# Designing a minibinder for a coral Apple domain protein

The target is an Apple domain-containing protein from the stony corals, Scleractinia, and the sequence here may be just one domain of it.

Target sequence: MVLTCRFPVLLTLCQMFSGLIAQHCSRQVSVYEMMLQRHIFKILIVETSNTLECLTACNDEKRCQSFNFVVSKNICEMNNRTKEARPEDFVLDSDRYYYGRVRNRVPLGSIPELPAESCKEIKASEGEQAVSGNYWFKSNLPKYAVLVHCDMKTEGKA

Starting minibinder, 63 residues: SEEEERQEIIDKLEDVLIYLDLAISFGRMQLKKKGESEEIRAAIAKLQKAFKIVDEIIDILEQ

The two are predicted to dock like this:
Amino acid sequence: MVLTCRFPVLLTLCQMFSGLIAQHCSRQVSVYEMMLQRHIFKILIVETSNTLECLTACNDEKRCQSFNFVVSKNICEMNNRTKEARPEDFVLDSDRYYYGRVRNRVPLGSIPELPAESCKEIKASEGEQAVSGNYWFKSNLPKYAVLVHCDMKTEGKA
Amino acid sequence: SEEEERQEIIDKLEDVLIYLDLAISFGRMQLKKKGESEEIRAAIAKLQKAFKIVDEIIDILEQ
């Protein structure tokens, strides 16, 4: 849990828990009033404000990278991307909160059901510990993914 | 092994942190949707204290 405490950016999130958690804000993963739009692959209606059902469903779904929870409707919107992979789609929404998956998250592009769009996207999604190797990518043909080699030692490190 | 048992305890405590984090986020959204509530604000404050305590316990176990 880890490298998300780059204090200039994450200090605002730590201040939301101010006074109590500033020393270890790297372990917080949910963001209220935010959502990841345009990457929802599955929607589940949960019983009466039970976000644990959403967490459980996401943990049981290999493609789940994060979810948006719609508070007024008890809807779990499971995403196949994290906010790190697609920051341009991480937007304000007053009726939602966003949860980034922590436990047993399948790395982006590591299975054909979770194909990536670029090596740069994989690097953004997985961070500085991204490993060079073969990854599944979206193809122009529907339902198909292809293996592509990514050299993570040179992606954005230079 | 002793190292594996220690890590299992840490993993369970990290799950507790996830649950506390989600409860805090839900409580903040309730304040926004249903208006001011001292009861919900007090509950959030207690959850934040619990989060800090568990976070500190994990730090001790990782030393």
């Amino acid at each position: 849990m880890v490298l998300t405490c780059r204090f200039p950016v994450l200090l605002t999130l730590c201040q939301m828990f101010s006074g109590l958690i500033a020393q270890h804000c790297s372990r917080q993963v949910s963001v209220y009033e935010m959502m990841l739009q345009r990457h929802i692959f599955k929607i589940l209606i949960v019983e009466t404000s039970n976000t644990l059902e959403c967490l459980t469903a996401c943990n049981d779904e290999k493609r789940c990278q994060s979810f948006n929870f719609v508070v007024s409707k008890n809807i779990c919107e499971m995403n196949n991307r994290t906010k790190e992979a697609r920051p341009e789609d991480f937007v304000l929404d007053s009726d939602r909160y966003y949860y980034g998956r922590v436990r047993n998250r399948v790395p982006l592009g590591s299975i054909p059901e979770l194909p990536a769009e670029s090596c740069k996207e994989i690097k953004a999604s997985e961070g500085e510990q991204a490993v060079s190797g073969n990854y599944w990518f979206k193809s122009n043909l529907p339902k198909y993914a292809v293996l592509v080699h990514c050299d993570m030692k040179t992606e954005g490190k230079a | 092994s002793e190292e594996e048992e220690r890590q299992e305890i840490i993993d369970k405590l990290e799950d507790v942190l996830i649950y506390l984090d989600l409860a805090i986020s839900f409580g903040r959204m309730q304040l926004k949707k249903k208006g001011e509530s001292e009861e919900i604000r007090a509950a959030i404050a207690k959850l934040q204290k619990a989060f800090k305590i568990v976070d500190e316990i994990i730090d001790i176990l990782e030393q």

The target's site takes in a helix bearing Thr51, Leu52 and Leu55, strands bearing Arg27, Phe69, Tyr97 and Tyr99, and loops bearing Ser30, Val71 and Arg103. The binder's first helix lies across this surface, while its second meets target Arg27. Each mutant is compared with the working design, the best so far. All structures are computed, and calculation rather than measurement decides whether a swap strengthens binding, weakens it or leaves it alone.

1. What happens with arginine in place of Lys33 on the binder's first helix and asparagine in place of Phe51 on its second? Predicted affinity is about the same, so the starting sequence stays. Arg33 reaches target Val71 and Ser72, where lysine had no lasting partner. Asn51 loses the ring's contact with target Arg27, and binder Asp55 and Asp59 also lose interactions there. The gains and losses may cancel.

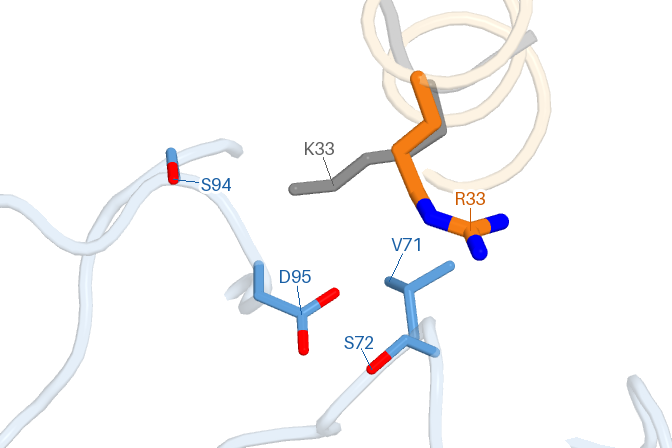
Arginine in place of Lys33 near target Val71 and Ser72, with the old side chain gray, the new one orange and target residues blue. Throughout, dashed lines are the polar contacts of just the one model drawn; the text follows the consensus of the predictions, so the two can differ.

2. How about glutamate in place of Leu17 and valine in place of Leu22, both on the first helix? Predicted affinity is lower, and neither is kept. Leu17 rested against target Arg27, and Leu22 against target Leu55 and Tyr99. The mutant cannot be placed reliably, so lost hydrophobic contact is only a plausible cause.

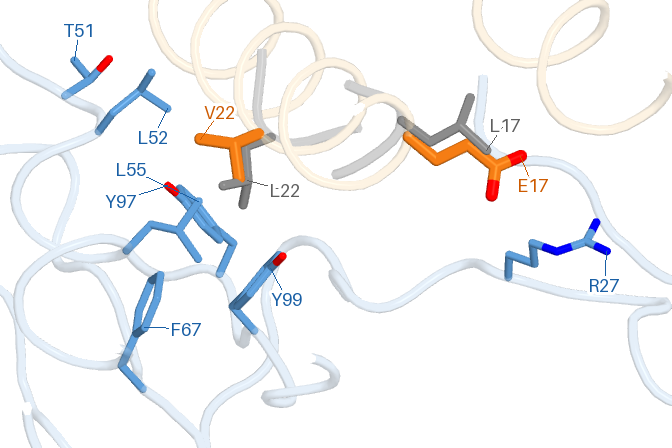
Glutamate in place of Leu17 and valine in place of Leu22, with target Arg27, Leu55 and Tyr99.

3. What do glutamine in place of Ser25 on the first helix and serine in place of Asp59 on the second do? They give higher predicted affinity, and this becomes the working design. Like serine, Gln25 hydrogen-bonds to target Ser30 and touches target Tyr97. Ser59 trades a salt bridge with target Arg27 for a hydrogen bond. The binder also shifts, gaining contacts with target Met1, Val29 and Ser94 while losing some with Leu55 and Tyr99. Neither swap can be credited alone.

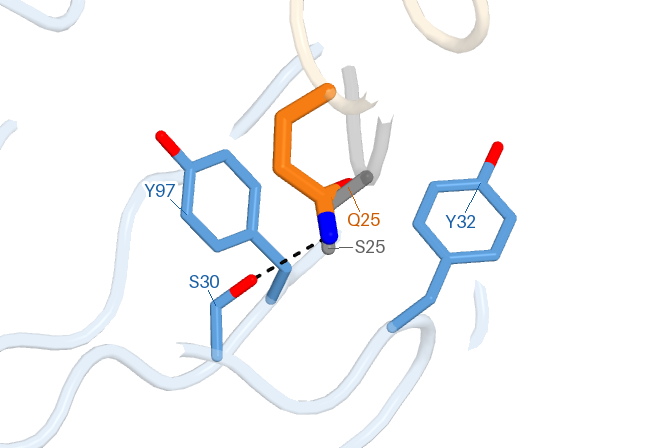
Glutamine in place of Ser25, with target Ser30, Tyr32 and Tyr97.

4. And glutamine in place of Asp15 on the first helix, with aspartate in place of Phe51? Predicted affinity comes out lower, so both are dropped. Asp15 formed a salt bridge with target Arg103, and Phe51 lay against target Val29. The new arrangement is uncertain, but removing a charge pair and putting charge beside valine could both cost something.

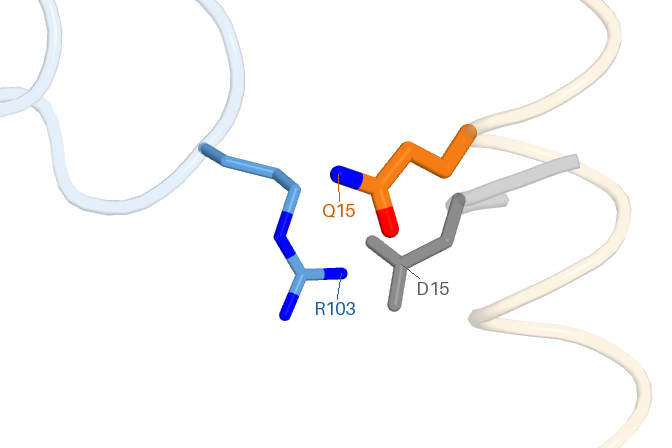
Glutamine in place of Asp15, with target Arg103.

5. What if the first helix carries phenylalanine in place of Leu17 and tyrosine in place of Asp21? Predicted affinity is much lower, and the working design stands. Leu17 touched target Met1 and Arg27, while Asp21 met target Val29 and hydrogen-bonded to target Ser30. No dependable pose emerges, perhaps because the rings need too much room.

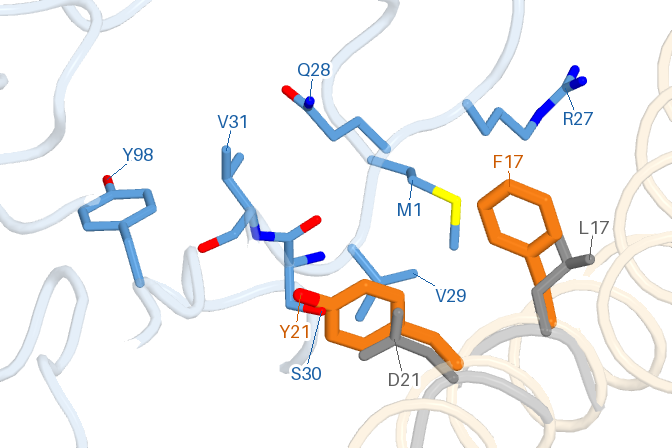
Phenylalanine in place of Leu17 and tyrosine in place of Asp21, overlaid on the earlier pose near target Arg27, Val29 and Ser30.

6. How does isoleucine in place of Met29 on the first helix fare, with aspartate in place of Ser59? Predicted affinity is higher, and both carry forward. Ile29 keeps methionine's contacts with target Phe69 and Val71 and exchanges target Tyr97 for Ser49. Asp59 restores the salt bridge to target Arg27. The compact branched side chain, the recovered charge pair or both could be responsible.

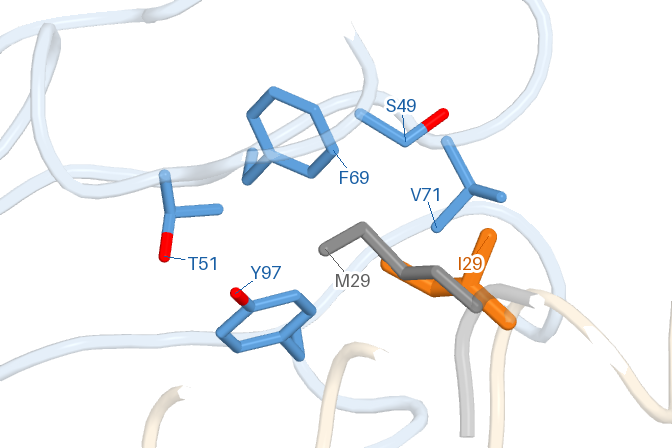
Isoleucine in place of Met29, with target Ser49, Phe69, Val71 and Tyr97.

7. What comes of arginine in place of Lys32, late in the first helix? Predicted affinity is essentially unchanged, and lysine stays. Either positive side chain makes a salt bridge with target Glu33 and a hydrogen bond to the backbone of target Ser94, so they appear interchangeable.

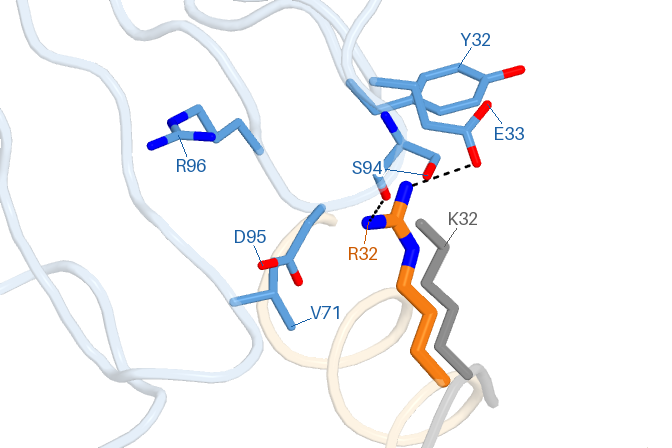
Arginine in place of Lys32, with target Glu33 and Ser94.

8. What about methionine in place of Arg28 on the first helix and arginine in place of Asp59? This mutant has far lower predicted affinity and is set aside. Met28 retains contact with target Tyr32 and adds Tyr97. Arg59 loses the salt bridge to target Arg27, probably repelled by its like charge, and instead meets target His24 and the backbone of target Gln23 and Cys25. Contacts elsewhere with target Met1 and Val29 also disappear.

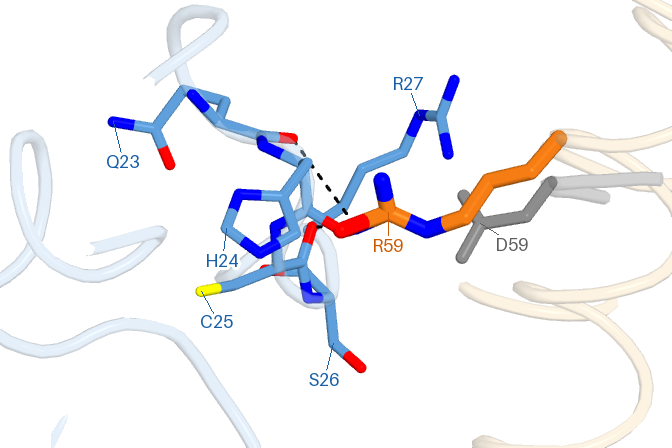
Arginine in place of Asp59, with target Gln23, His24, Cys25 and Arg27.

9. What follows from histidine in place of Leu22 and leucine in place of Lys32? Predicted affinity is higher, and the working design takes both. His22 preserves leucine's contacts with target Thr51 and Leu52, reaches target Leu55 and Tyr99, and hydrogen-bonds to Thr51. A polar ring seems suited to this mix of hydroxyl groups and hydrocarbon. Leu32 gives up lysine's links to target Glu33 and Ser94, and binder Arg28 leaves target Tyr32, suggesting those contacts are dispensable.

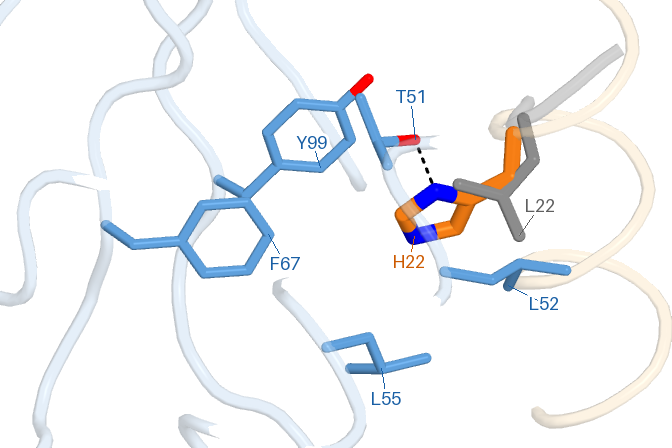
Histidine in place of Leu22, with target Thr51, Leu52, Leu55 and Tyr99.

10. What if the second helix has methionine in place of Asp59 and lysine in place of Glu62? Predicted affinity is sharply lower, so the acids remain. Both formed salt bridges with target Arg27. The mutant's placement is unreliable, but a neutral residue and a positive one would presumably complement that arginine poorly.

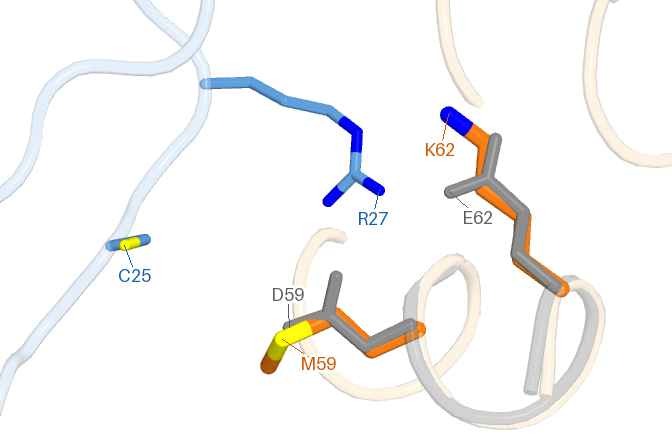
Methionine in place of Asp59 and lysine in place of Glu62, overlaid on the earlier pose near target Cys25 and Arg27.

11. What does serine in place of Gln25 do by itself? It yields higher predicted affinity and is kept. Ser25 still touches target Tyr97 but hydrogen-bonds to target Tyr99 instead of Ser30, and binder Arg28 regains target Tyr32. Glutamine may therefore have been a passenger in the third mutant, although its surroundings have since changed.

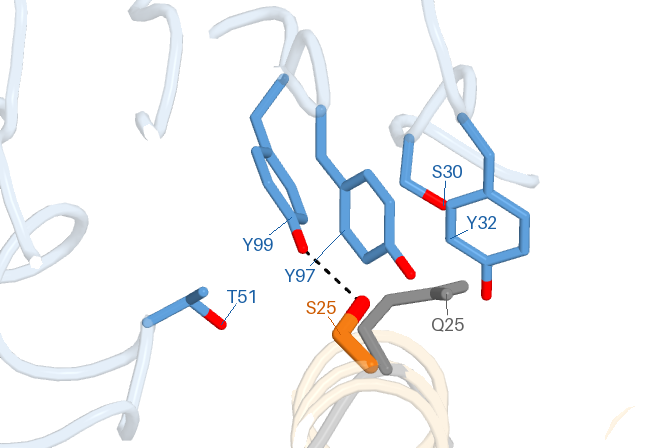
Serine in place of Gln25, with target Ser30, Tyr97 and Tyr99.

12. How do lysine in place of Glu14 on the first helix and tryptophan in place of Phe51 fare? Predicted affinity is far lower, and neither survives. Glu14 touched target Met1 and paired with target Arg103, while Phe51 lay against target Gln28. Without a trustworthy pose, charge repulsion and crowding remain guesses.

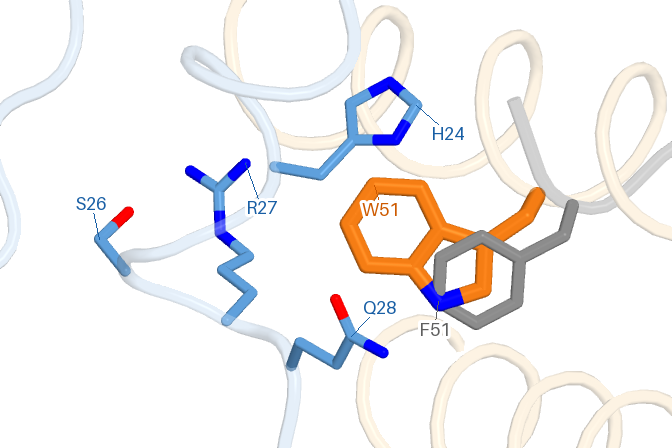
Tryptophan in place of Phe51, with target Arg27 and Gln28.

13. And methionine in place of Asp21, with tyrosine in place of Ser25? The result is much lower predicted affinity, leaving the working design as it is. Asp21 hydrogen-bonded to target Ser30 and the backbone of target Val29 and Ser30, and Ser25 to target Tyr99. The new pose is uncertain, but methionine cannot reproduce aspartate's bonds and tyrosine may be too bulky.

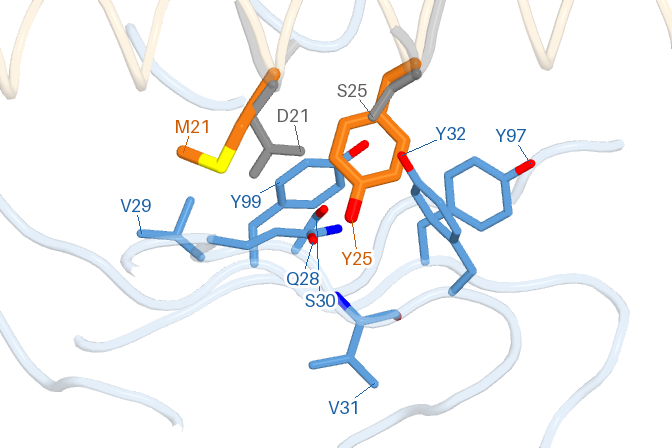
Methionine in place of Asp21 and tyrosine in place of Ser25, overlaid on the earlier pose near target Val29, Ser30 and Tyr99.

14. What happens with valine in place of Ser25 and, on the second helix, aspartate in place of Lys52? Predicted affinity is higher, and both are adopted. Val25 stays against target Tyr97, binder Asp21 takes over the hydrogen bond to target Tyr99, and binder Arg28 loses target Tyr32. A small hydrophobic residue may suit the neighboring ring. Binder position 52 has no persistent contact either way, though its charge reversal could contribute.

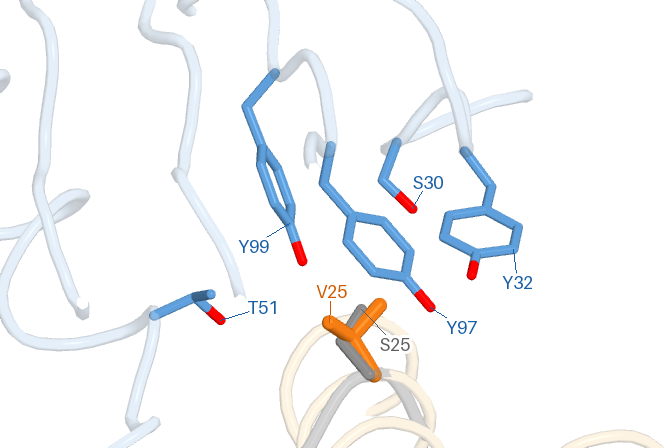
Valine in place of Ser25, with target Tyr97 and Tyr99.

15. What about leucine in place of His22 and isoleucine in place of Leu31, both on the first helix? Predicted affinity is lower, and both are discarded. Leu22 still touches target Thr51 and Leu52, but loses the hydrogen bond and the reach to target Leu55 and Tyr99. Binder Asp21 also loses its bond to that tyrosine, while binder Val25 and Arg28 gain contacts. Neither residue at position 31 engages the target steadily, so losing histidine is the likelier cause.

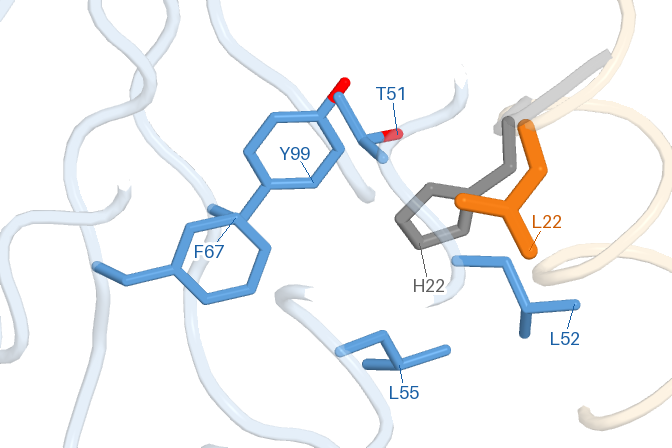
Leucine in place of His22, with target Thr51, Leu52, Leu55 and Tyr99.

16. What does leucine in place of Val25 do? It makes predicted affinity much lower, so valine stays. Leu25 keeps target Tyr97 and adds target Ser30 and Thr51. Elsewhere the binder gains bonds to target Gln28, but its Glu14 and Ile18 lose target Met1 and its Asp21 loses contact with target Val29. The longer side chain may push the helix out of position.

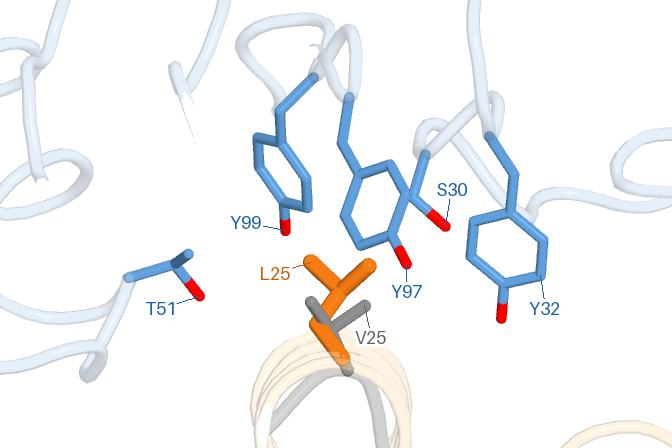
Leucine in place of Val25, with target Ser30, Thr51 and Tyr97.

The best design overall is the fourteenth mutant, with far higher predicted affinity than the start and a confidently modelled interface. It differs from the start by His22, Val25, Ile29, Leu32 and Asp52.

Final sequence: SEEEERQEIIDKLEDVLIYLDHAIVFGRIQLLKKGESEEIRAAIAKLQKAFDIVDEIIDILEQ

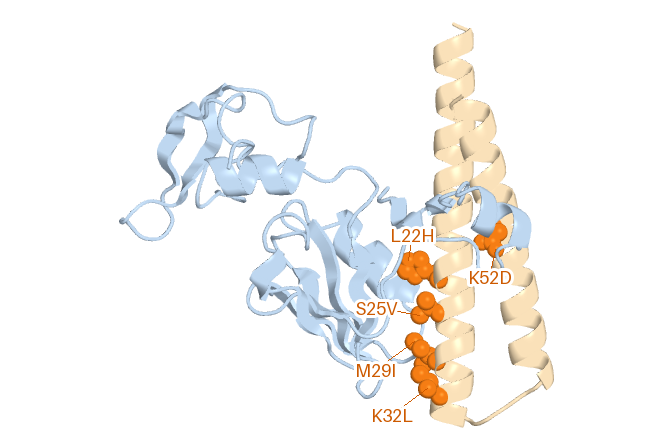
The whole final complex, with the target pale blue, the binder pale orange and side chains that differ from the start as orange spheres.

The predictions favor a binder that meets the target's arginines with acids: Glu14 and Asp15 for target Arg103, and Asp55, Asp59 and Glu62 for target Arg27. They also favor binder Asp21 hydrogen-bonding to target Ser30 and Tyr99, the polar ring of His22 beside target Thr51, a small residue such as Val25 against target Tyr97, and hydrophobic Ile29 against target Phe69 and Val71. Binder Leu17, Ile18 and Phe51 supply further nonpolar contact, while position 32 can do without its salt bridge.

The clearest thing to avoid is bulk at binder position 25. The predictions also disfavor neutralizing or reversing the arginine-facing acids and putting large residues at position 21, though that evidence comes from paired swaps, and serine at position 59 is tolerated in one of them.